# Shaping a minibinder for a discoidin-like domain

The target is an F5/8 type C domain of mouse EGF-like repeat and discoidin I-like domain-containing protein 3: CSEPLGMKSGHIQDYQITASSVFRTLNMDMFTWEPRKARLDKQGKVNAWTSGHNDQSQWLQVDLLVPTKVTGIITQGAKDFGHVQFVGSYKLAYSNDGEHWMVHQDEKQRKDKVFQGNFDNDTHRKNVIDPPIYARFIRILPWSWYGRITLRSELLGC

The starting design is a 66-residue minibinder: SKYEKAERQYEKQQPPFEAALLKGIQAAAKAKGRKLTDKELMAVYEAVSDEAEKIYGHIYEEILKQ

The predicted pose of the binder on its target:
Amino acid sequence: CSEPLGMKSGHIQDYQITASSVFRTLNMDMFTWEPRKARLDKQGKVNAWTSGHNDQSQWLQVDLLVPTKVTGIITQGAKDFGHVQFVGSYKLAYSNDGEHWMVHQDEKQRKDKVFQGNFDNDTHRKNVIDPPIYARFIRILPWSWYGRITLRSELLGC
Amino acid sequence: SKYEKAERQYEKQQPPFEAALLKGIQAAAKAKGRKLTDKELMAVYEAVSDEAEKIYGHIYEEILKQ
Repeated sequence: CSEPLGMKSGHIQDYQITASSVFRTLNMDMFTWEPRKARLDKQGKVNAWTSGHNDQSQWLQVDLLVPTKVTGIITQGAKDFGHVQFVGSYKLAYSNDGEHWMVHQDEKQRKDKVFQGNFDNDTHRKNVIDPPIYARFIRILPWSWYGRITLRSELLGC
Repeated sequence: SKYEKAERQYEKQQPPFEAALLKGIQAAAKAKGRKLTDKELMAVYEAVSDEAEKIYGHIYEEILKQ
């Protein structure tokens, strides 16, 4: 199965999407790169989540409300003031209680899987999650980036 | 590396963009004689961003050519 879980469509509602930090241009609500904006193909300006800090401790979290089989992920970057910004690679963490987290492993290398992400502001990058994650909560954990940590995304599953 | 130089230049350019945005908001509000609506605020953001695009929109592509 590889059906969109609802970031783009809105079936995953705004309150289900949270983040470690948020970038706020001029500290204004209209110019805040909120987690609820981290939706694949969101258009316009200020159209993605951007973290408040550029470091490896940041995360974007989706609460799927129930344990869900997650088989894939699609990511996009964004642009701000003419500058490309994107997550170049990331790890995935998952949890059923929001407190105890596992990091998805690379089975062949038996270490944290580092997914290759984006290389520009707009092109979709799809990654297959194998073996699938079965969990309620998913965190995208940026590992490398260009400019700022910025994401639009969709989760795939059933 | 060339990516580190590009990131430093990007970081240096962010405060001037915010200053330009603030000035644009203030000028538009003065011209209208009132506080801007959300739509008007975003229009100013778009205008400042579009101008910045003309100046800086090719930086990433030029880095990739190096």

The site offers oily target loops bearing L26, M28, M30 and F31, a central stretch from K79 to F86 that mixes charges with rings, and a flank running from W145 to R148. The binder lays two helices across it.

The structures and binding effects described here, however plausible, are computed predictions rather than measurements. Each trial starts from the baseline, the best design so far.

## Trial 1

What happens to affinity when D38I and Y60M enter helix 2 of the binder? Predicted affinity falls.

I38 touches target M30, as the aspartate does. Y60, however, rests against target V84, F86, F119 and Y146 and hydrogen-bonds to the F119 backbone, while methionine finds no lasting partner. Losing the ring is the likelier cause.

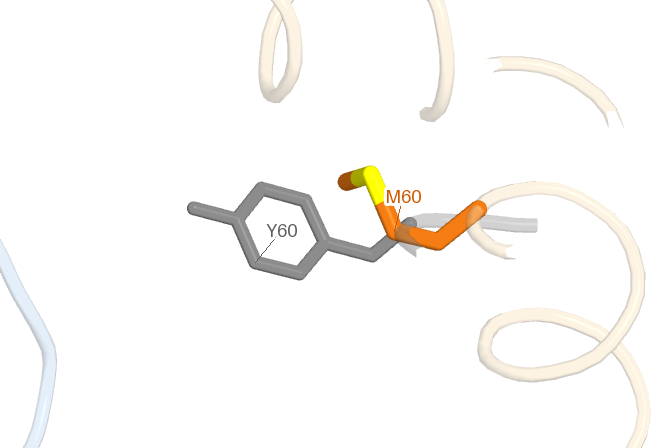
Y60M, with the old side chain gray and the new orange; target residues, blue in other close-ups, are too distant to appear. Each close-up shows one of several predicted models, with close polar atoms joined by dashes; only those that persist from model to model count as bonds in the text.

## Trial 2

Would a variant with E7F and I63L bind better or worse than the baseline? Neither; it is predicted to bind about the same.

On helix 1, F7 settles against target Y146, which glutamate only grazes, but binder Y3 loses that same partner, so the changes may cancel. On helix 2, residue 63 stays at the fringe. Neither edit is kept.

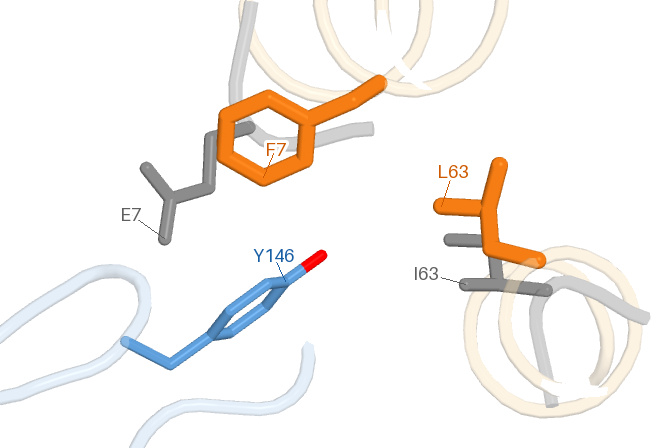
E7F and I63L beside target Y146.

## Trial 3

What happens to binding with E7S, Y45I and Y60W? Modelled binding gets much weaker.

No reliable bound arrangement emerges, so the new contacts are unknown. In the baseline, Y45 on helix 2 nestles among target T25, F31, K45, V46 and F81 and hydrogen-bonds to D80. Isoleucine has neither its ring nor its hydroxyl, a plausible cost, though the other edits may contribute.

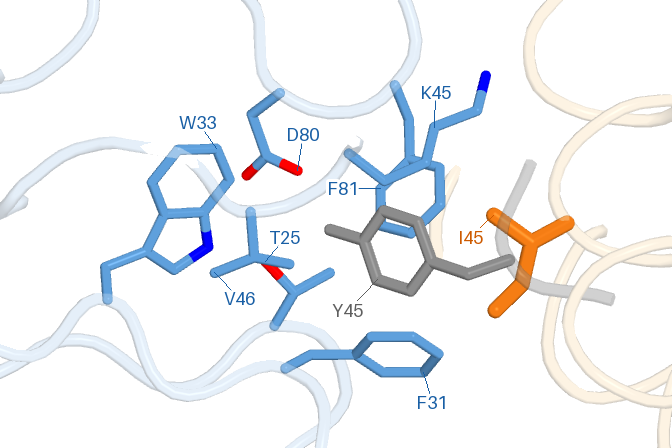
Y45I with target F31, K45, V46, D80 and F81.

## Trial 4

Is the combination of E18T, M42I and I63L harmful or helpful? Very harmful, according to the prediction.

On helix 1, the shorter T18 keeps target L26 but loses T25. On helix 2, I42 keeps target M30 but loses F31, as do binder I25 and L41. L63 now meets target Y146. A looser hold on the oily loops may explain the drop.

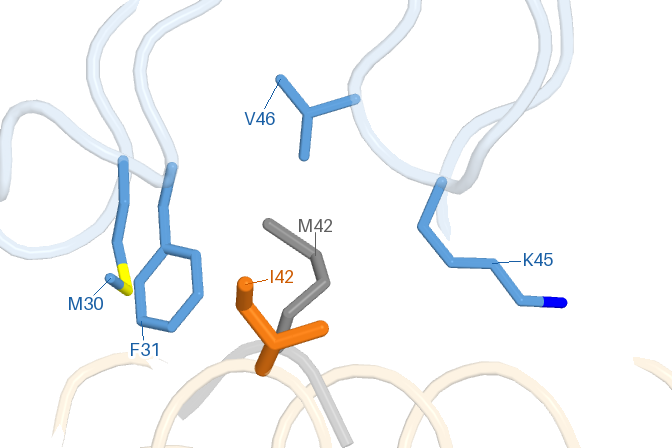
M42I near target M30, F31, K45 and V46.

## Trial 5

How does affinity respond to E18I and Y45F? Computed affinity falls sharply.

I18 trades target T25 for F81. F45 retains most of the tyrosine's packing but cannot hydrogen-bond to target D80. Covering a carboxylate while removing its partner is generally costly, so the missing hydroxyl is a suspect, even though binder Y10 now bonds to that aspartate.

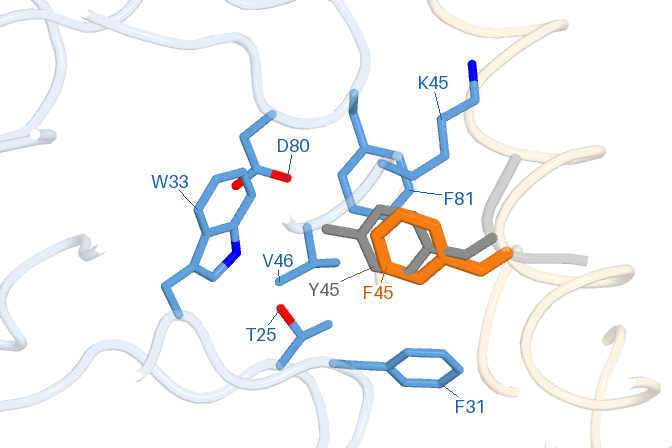
Y45F among target T25, F31, K45, D80 and F81.

## Trial 6

Would S49M with I63F bind better or worse than the baseline? Better, by prediction, and both edits carry forward.

On helix 2, M49 gives up serine's hydrogen bond to target K45 and lies against F81 and H83. F63 reaches target F86 and Y146, where isoleucine hardly makes contact. Binder E7 and Q14 also gain hydrogen bonds to target W145 and R148, respectively. The benefit may be spread across both helices.

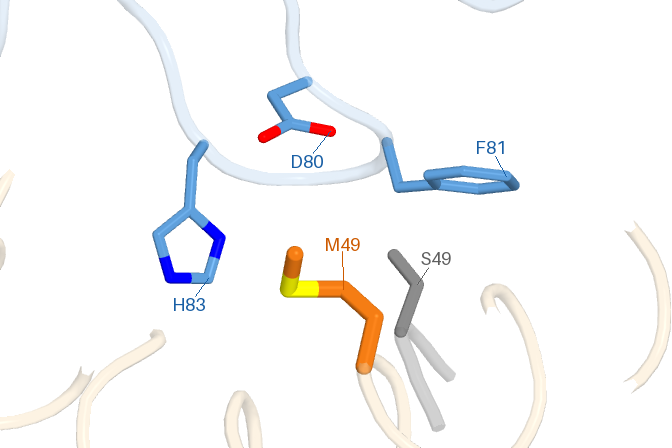
S49M beside target D80, F81 and H83.

## Trial 7

What happens if we go with E11Q, D38L and F63I? Predicted binding becomes far weaker.

The complex is too uncertain to read. In the baseline, E11 on helix 1 skims target N54, D38 touches target M30, and F63 meets target F86 and Y146. The edits remove that ring and two negative charges together, leaving the cause unresolved.

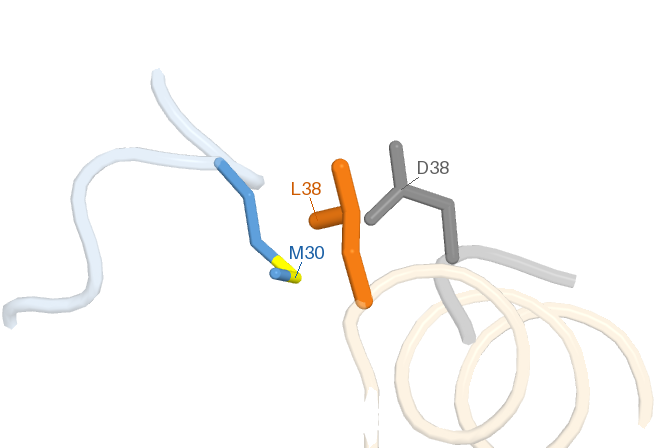
D38L with target M30.

## Trial 8

Are I25Y and E53N harmful or helpful? Neither, the modelling suggests, and the baseline stands.

On helix 1, the larger Y25 spreads over target L26, M28 and M30. On helix 2, the shorter N53 shifts a backbone hydrogen bond from target G82 to F81 and loses its packing against G82 and H83. The gain and loss may offset each other.

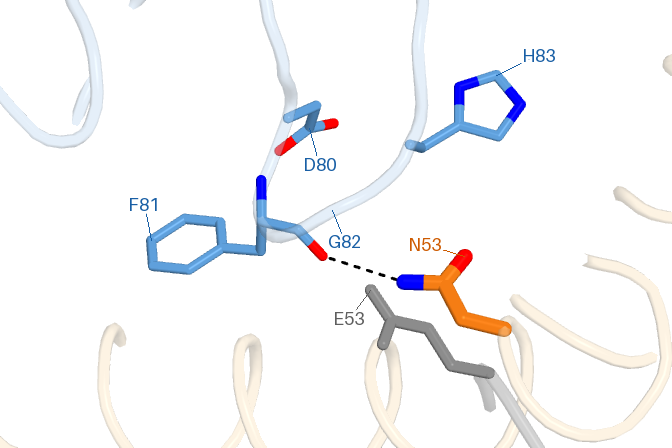
E53N alongside target D80, F81, G82 and H83.

## Trial 9

What happens to affinity when Y10W, L21I and Y45M are introduced? It is predicted to fall steeply.

On helix 1, W10 covers a broad patch and hydrogen-bonds to target Q85, while I21 exchanges target F31 for F81. M45 retains only target F31 and loses the D80 bond. The tryptophan's added contacts evidently cannot rescue a design that again lacks Y45.

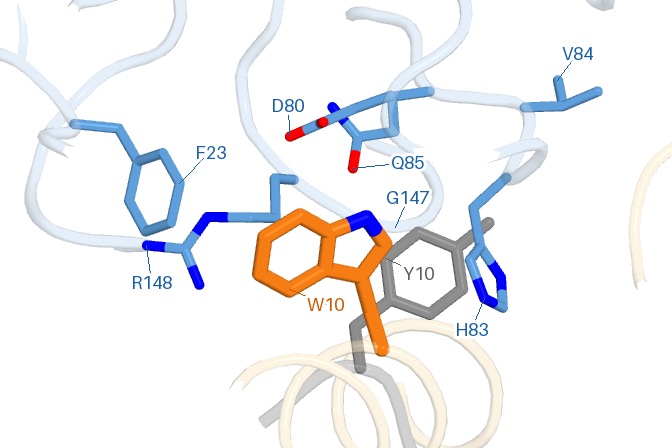
Y10W among target F23, D80, H83, Q85 and R148.

## Trial 10

Would Y10F, P16V and M49S together bind better or worse? Better in the model, and this becomes the baseline.

F10 loses tyrosine's hydrogen bond to the target V84 backbone but adds packing against F81 and Q85. The restored S49 hydrogen-bonds to the backbone of target F81. Residue 16 stays off the interface, though replacing proline, which lacks a backbone hydrogen-bond donor, may steady helix 1.

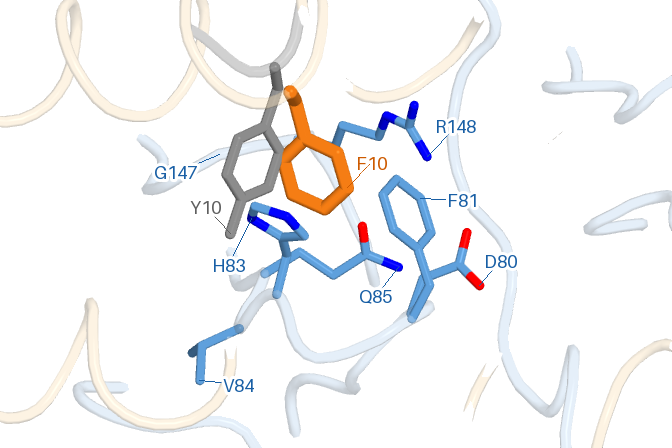
Y10F among target F81, H83, Q85, G147 and R148.

## Trial 11

What happens to binding with K12R, Q13D and F63L? It is predicted to improve, and all three edits are kept.

On helix 1, D13 rests against target H83 and hydrogen-bonds to it, where glutamine only brushes past. A carboxylate is a natural acceptor for histidine, which may help. Residue 12 makes no lasting contact. L63 largely lets go of target Y146 while binder K2 picks it up, so a ring at 63 appears dispensable.

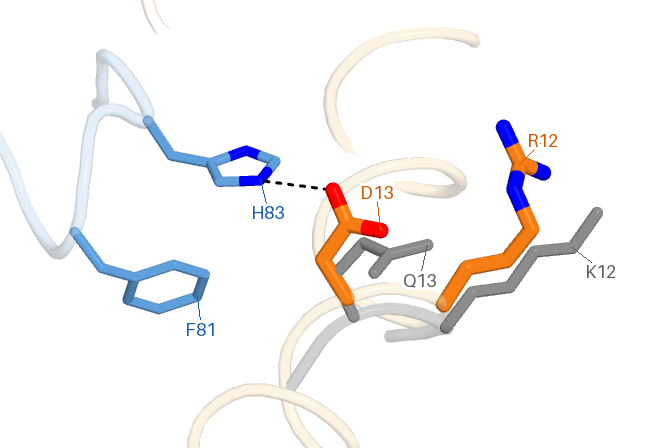
Q13D and K12R with target F81 and H83.

## Trial 12

Is the set E7A, F17T and I25L harmful or helpful? Harmful, as computed.

All lie on helix 1. Alanine cannot make E7's hydrogen bonds to target N54 and W145. T17 still touches target F81, but offers less surface than phenylalanine. These losses probably outweigh L25's added contact with target M28.

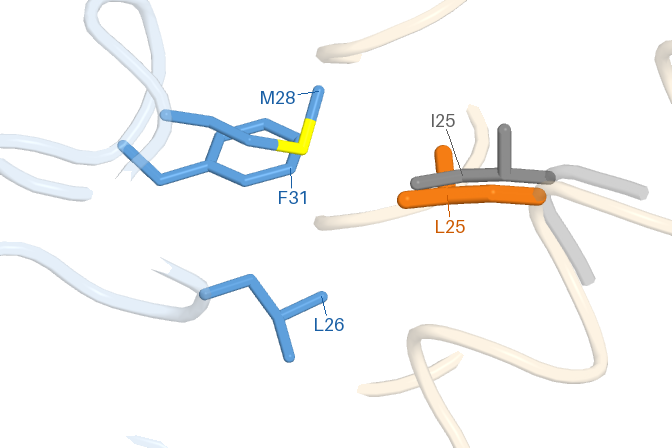
I25L near target L26, M28 and F31.

## Trial 13

Where does affinity go with D13F, Q14R and P15A? Predicted affinity drops a long way.

F13 touches target H83 without the aspartate's hydrogen bond. R14 forms a salt bridge with target D80, but replaces glutamine's bond to target R148 with a positive charge close to that arginine. Repulsion is a plausible contributor. Residue 15, also on helix 1, remains away from the target.

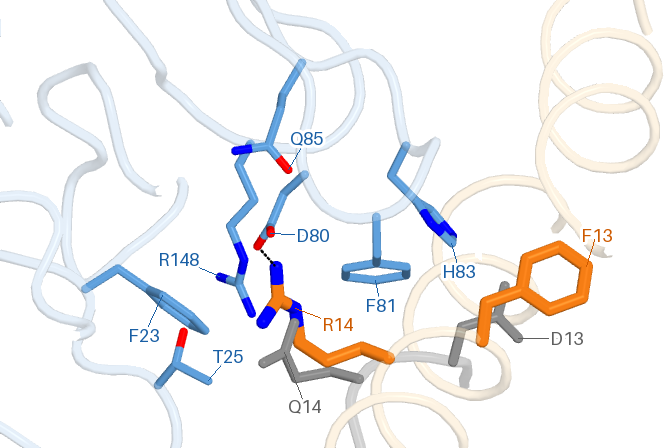
Q14R and D13F with target F23, D80, H83 and R148.

## Trial 14

Would Q9H, D38I and L64Y bind better or worse than the baseline? Worse, the prediction says.

On helix 1, H9 withdraws from target H83, while on helix 2, I38 keeps target M30. Near that helix's end, Y64 preserves leucine's contacts with target V84, D120 and Y146 but loses F86. The larger side chain may fit this patch less well.

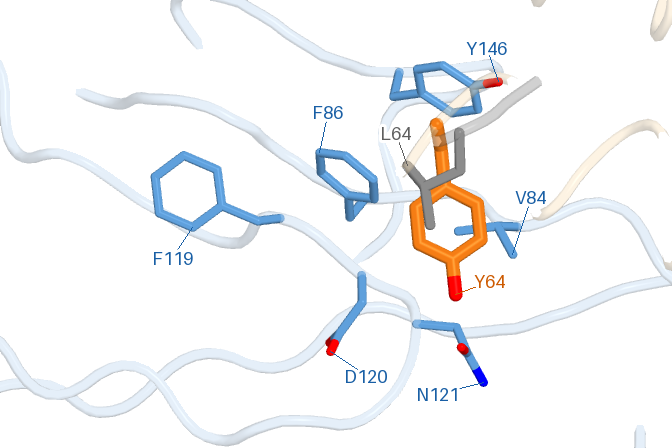
L64Y among target V84, F86, D120 and Y146.

## Trial 15

What if we go with R12K, V16P and A29E? Modelled binding gets weaker.

None of these helix 1 positions holds the target before or after, so direct contacts do not explain the result. Restoring proline may shift the helix, consistent with binder K2 and Q9 losing target Y146 and H83, respectively.

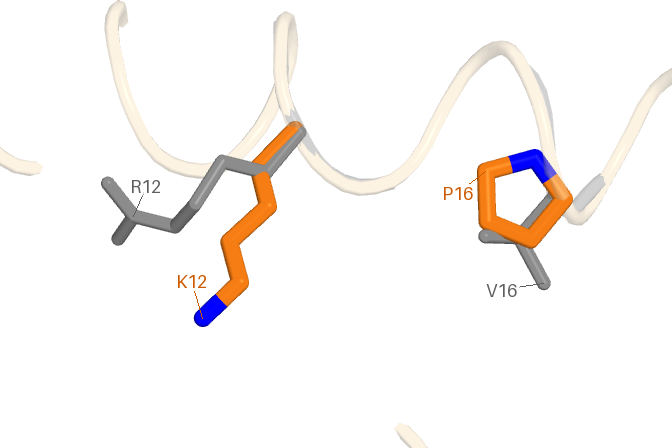
R12K and V16P, with no target residue near enough to draw.

## Trial 16

Are A6M and Y45F harmful or helpful? Strongly harmful, by prediction.

On helix 1, M6 keeps target Y146 and adds G147. F45 still lies against target F31, K45 and V46 but loses T25 and the hydrogen bond to D80. Y45F now accompanies a large drop with different partner edits, which points toward the hydroxyl without isolating it.

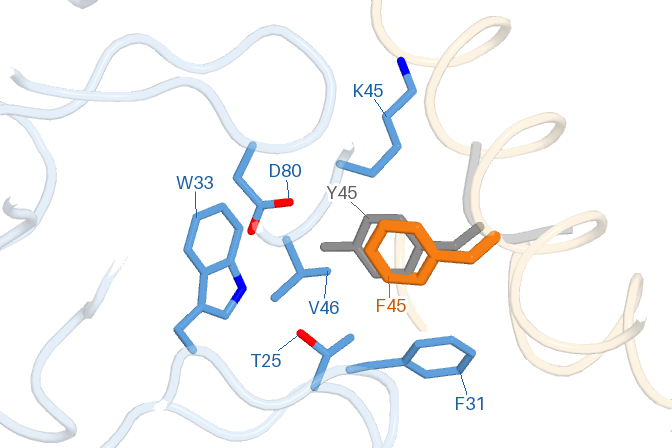
Y45F among target T25, F31, K45, V46 and D80.

## Trial 17

What happens to affinity with D13S and L41F? Computed affinity holds steady, and neither edit is kept.

S13 gives up the hydrogen bond to target H83. On helix 2, F41 adds target M30 to leucine's M28 and F31. Either the extra packing compensates, or the D13 bond matters only modestly.

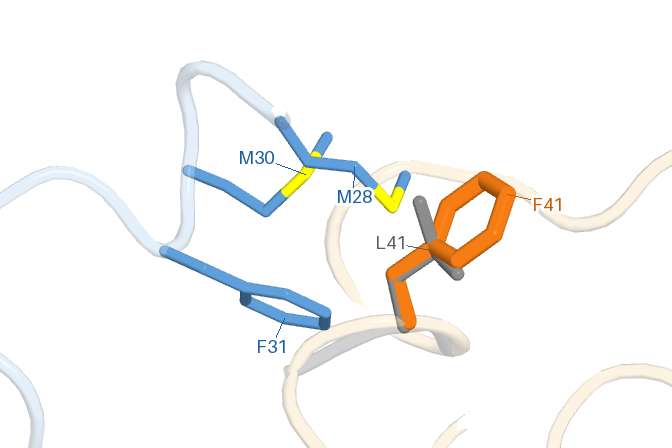
L41F beside target M28, M30 and F31.

## Trial 18

Would a variant carrying F10Y, D13Y and Q14R bind better or worse? It is expected to bind worse than the baseline.

Y10 loses target Q85 and G147, Y13 leaves target H83, and R14 keeps target F23 but loses F81 and the R148 bond. Each edit thins helix 1's contact with the site, so the cost may be shared.

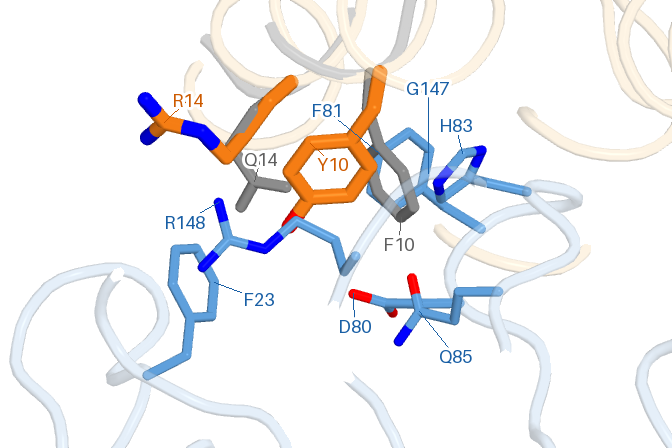
F10Y and Q14R with target F23, F81, H83, Q85 and R148.

## Trial 19

What happens to binding if we take F10Y, G57S and Y60F? Predicted binding weakens.

Y10 regains its bond to the target V84 backbone but loses F81 and Q85. F60 moves from target G82 and H83 toward V84, F86, D120 and Y146, giving up a hydrogen bond to H83. Residue 57 on helix 2 stays out of contact, so either ring edit seems a likelier cause.

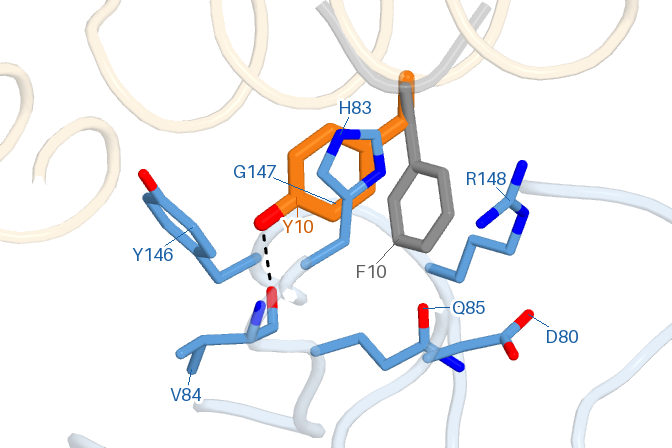
F10Y near target H83, V84, Q85, G147 and R148.

## The resulting design

The best design comes from trial 11. It differs from the start by Y10F, K12R, Q13D, P16V and I63L, and is predicted to bind far better, with a confidently modelled interface.

Its sequence is: SKYEKAERQFERDQPVFEAALLKGIQAAAKAKGRKLTDKELMAVYEAVSDEAEKIYGHIYEELLKQ

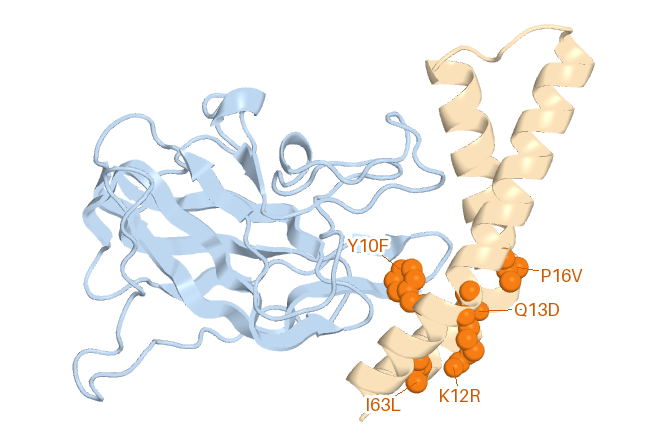
The final complex, with the target pale blue, the binder pale orange and side chains that differ from the start as orange spheres.

## What does this target want?

The predictions most consistently favor tyrosine at binder position 45, with its ring against target F31, K45 and V46 and a hydrogen bond to D80. Every variant replacing it fares far worse, although each carries other edits too.

On helix 1, they favor phenylalanine at 10, against target F81, H83 and Q85, surrounded by polar partners: E7 for target N54 and W145, Q14 for target R148 and, less strictly, D13 for target H83. Hydrophobic binder residues 21, 25, 41 and 42 cover the loop around target F31, while binder F17 meets target F81. Toward the end of helix 2, the favored residues are Y60 and L64, the latter against target V84, F86 and Y146. Binder positions 49 and 63 accept more than one solution.

The predictions argue against arginine at 14 beside target R148, bulky rings at 13, proline at 16 and, above all, losing the tyrosine at 45. Because the edits come in groups, each of these preferences remains an inference.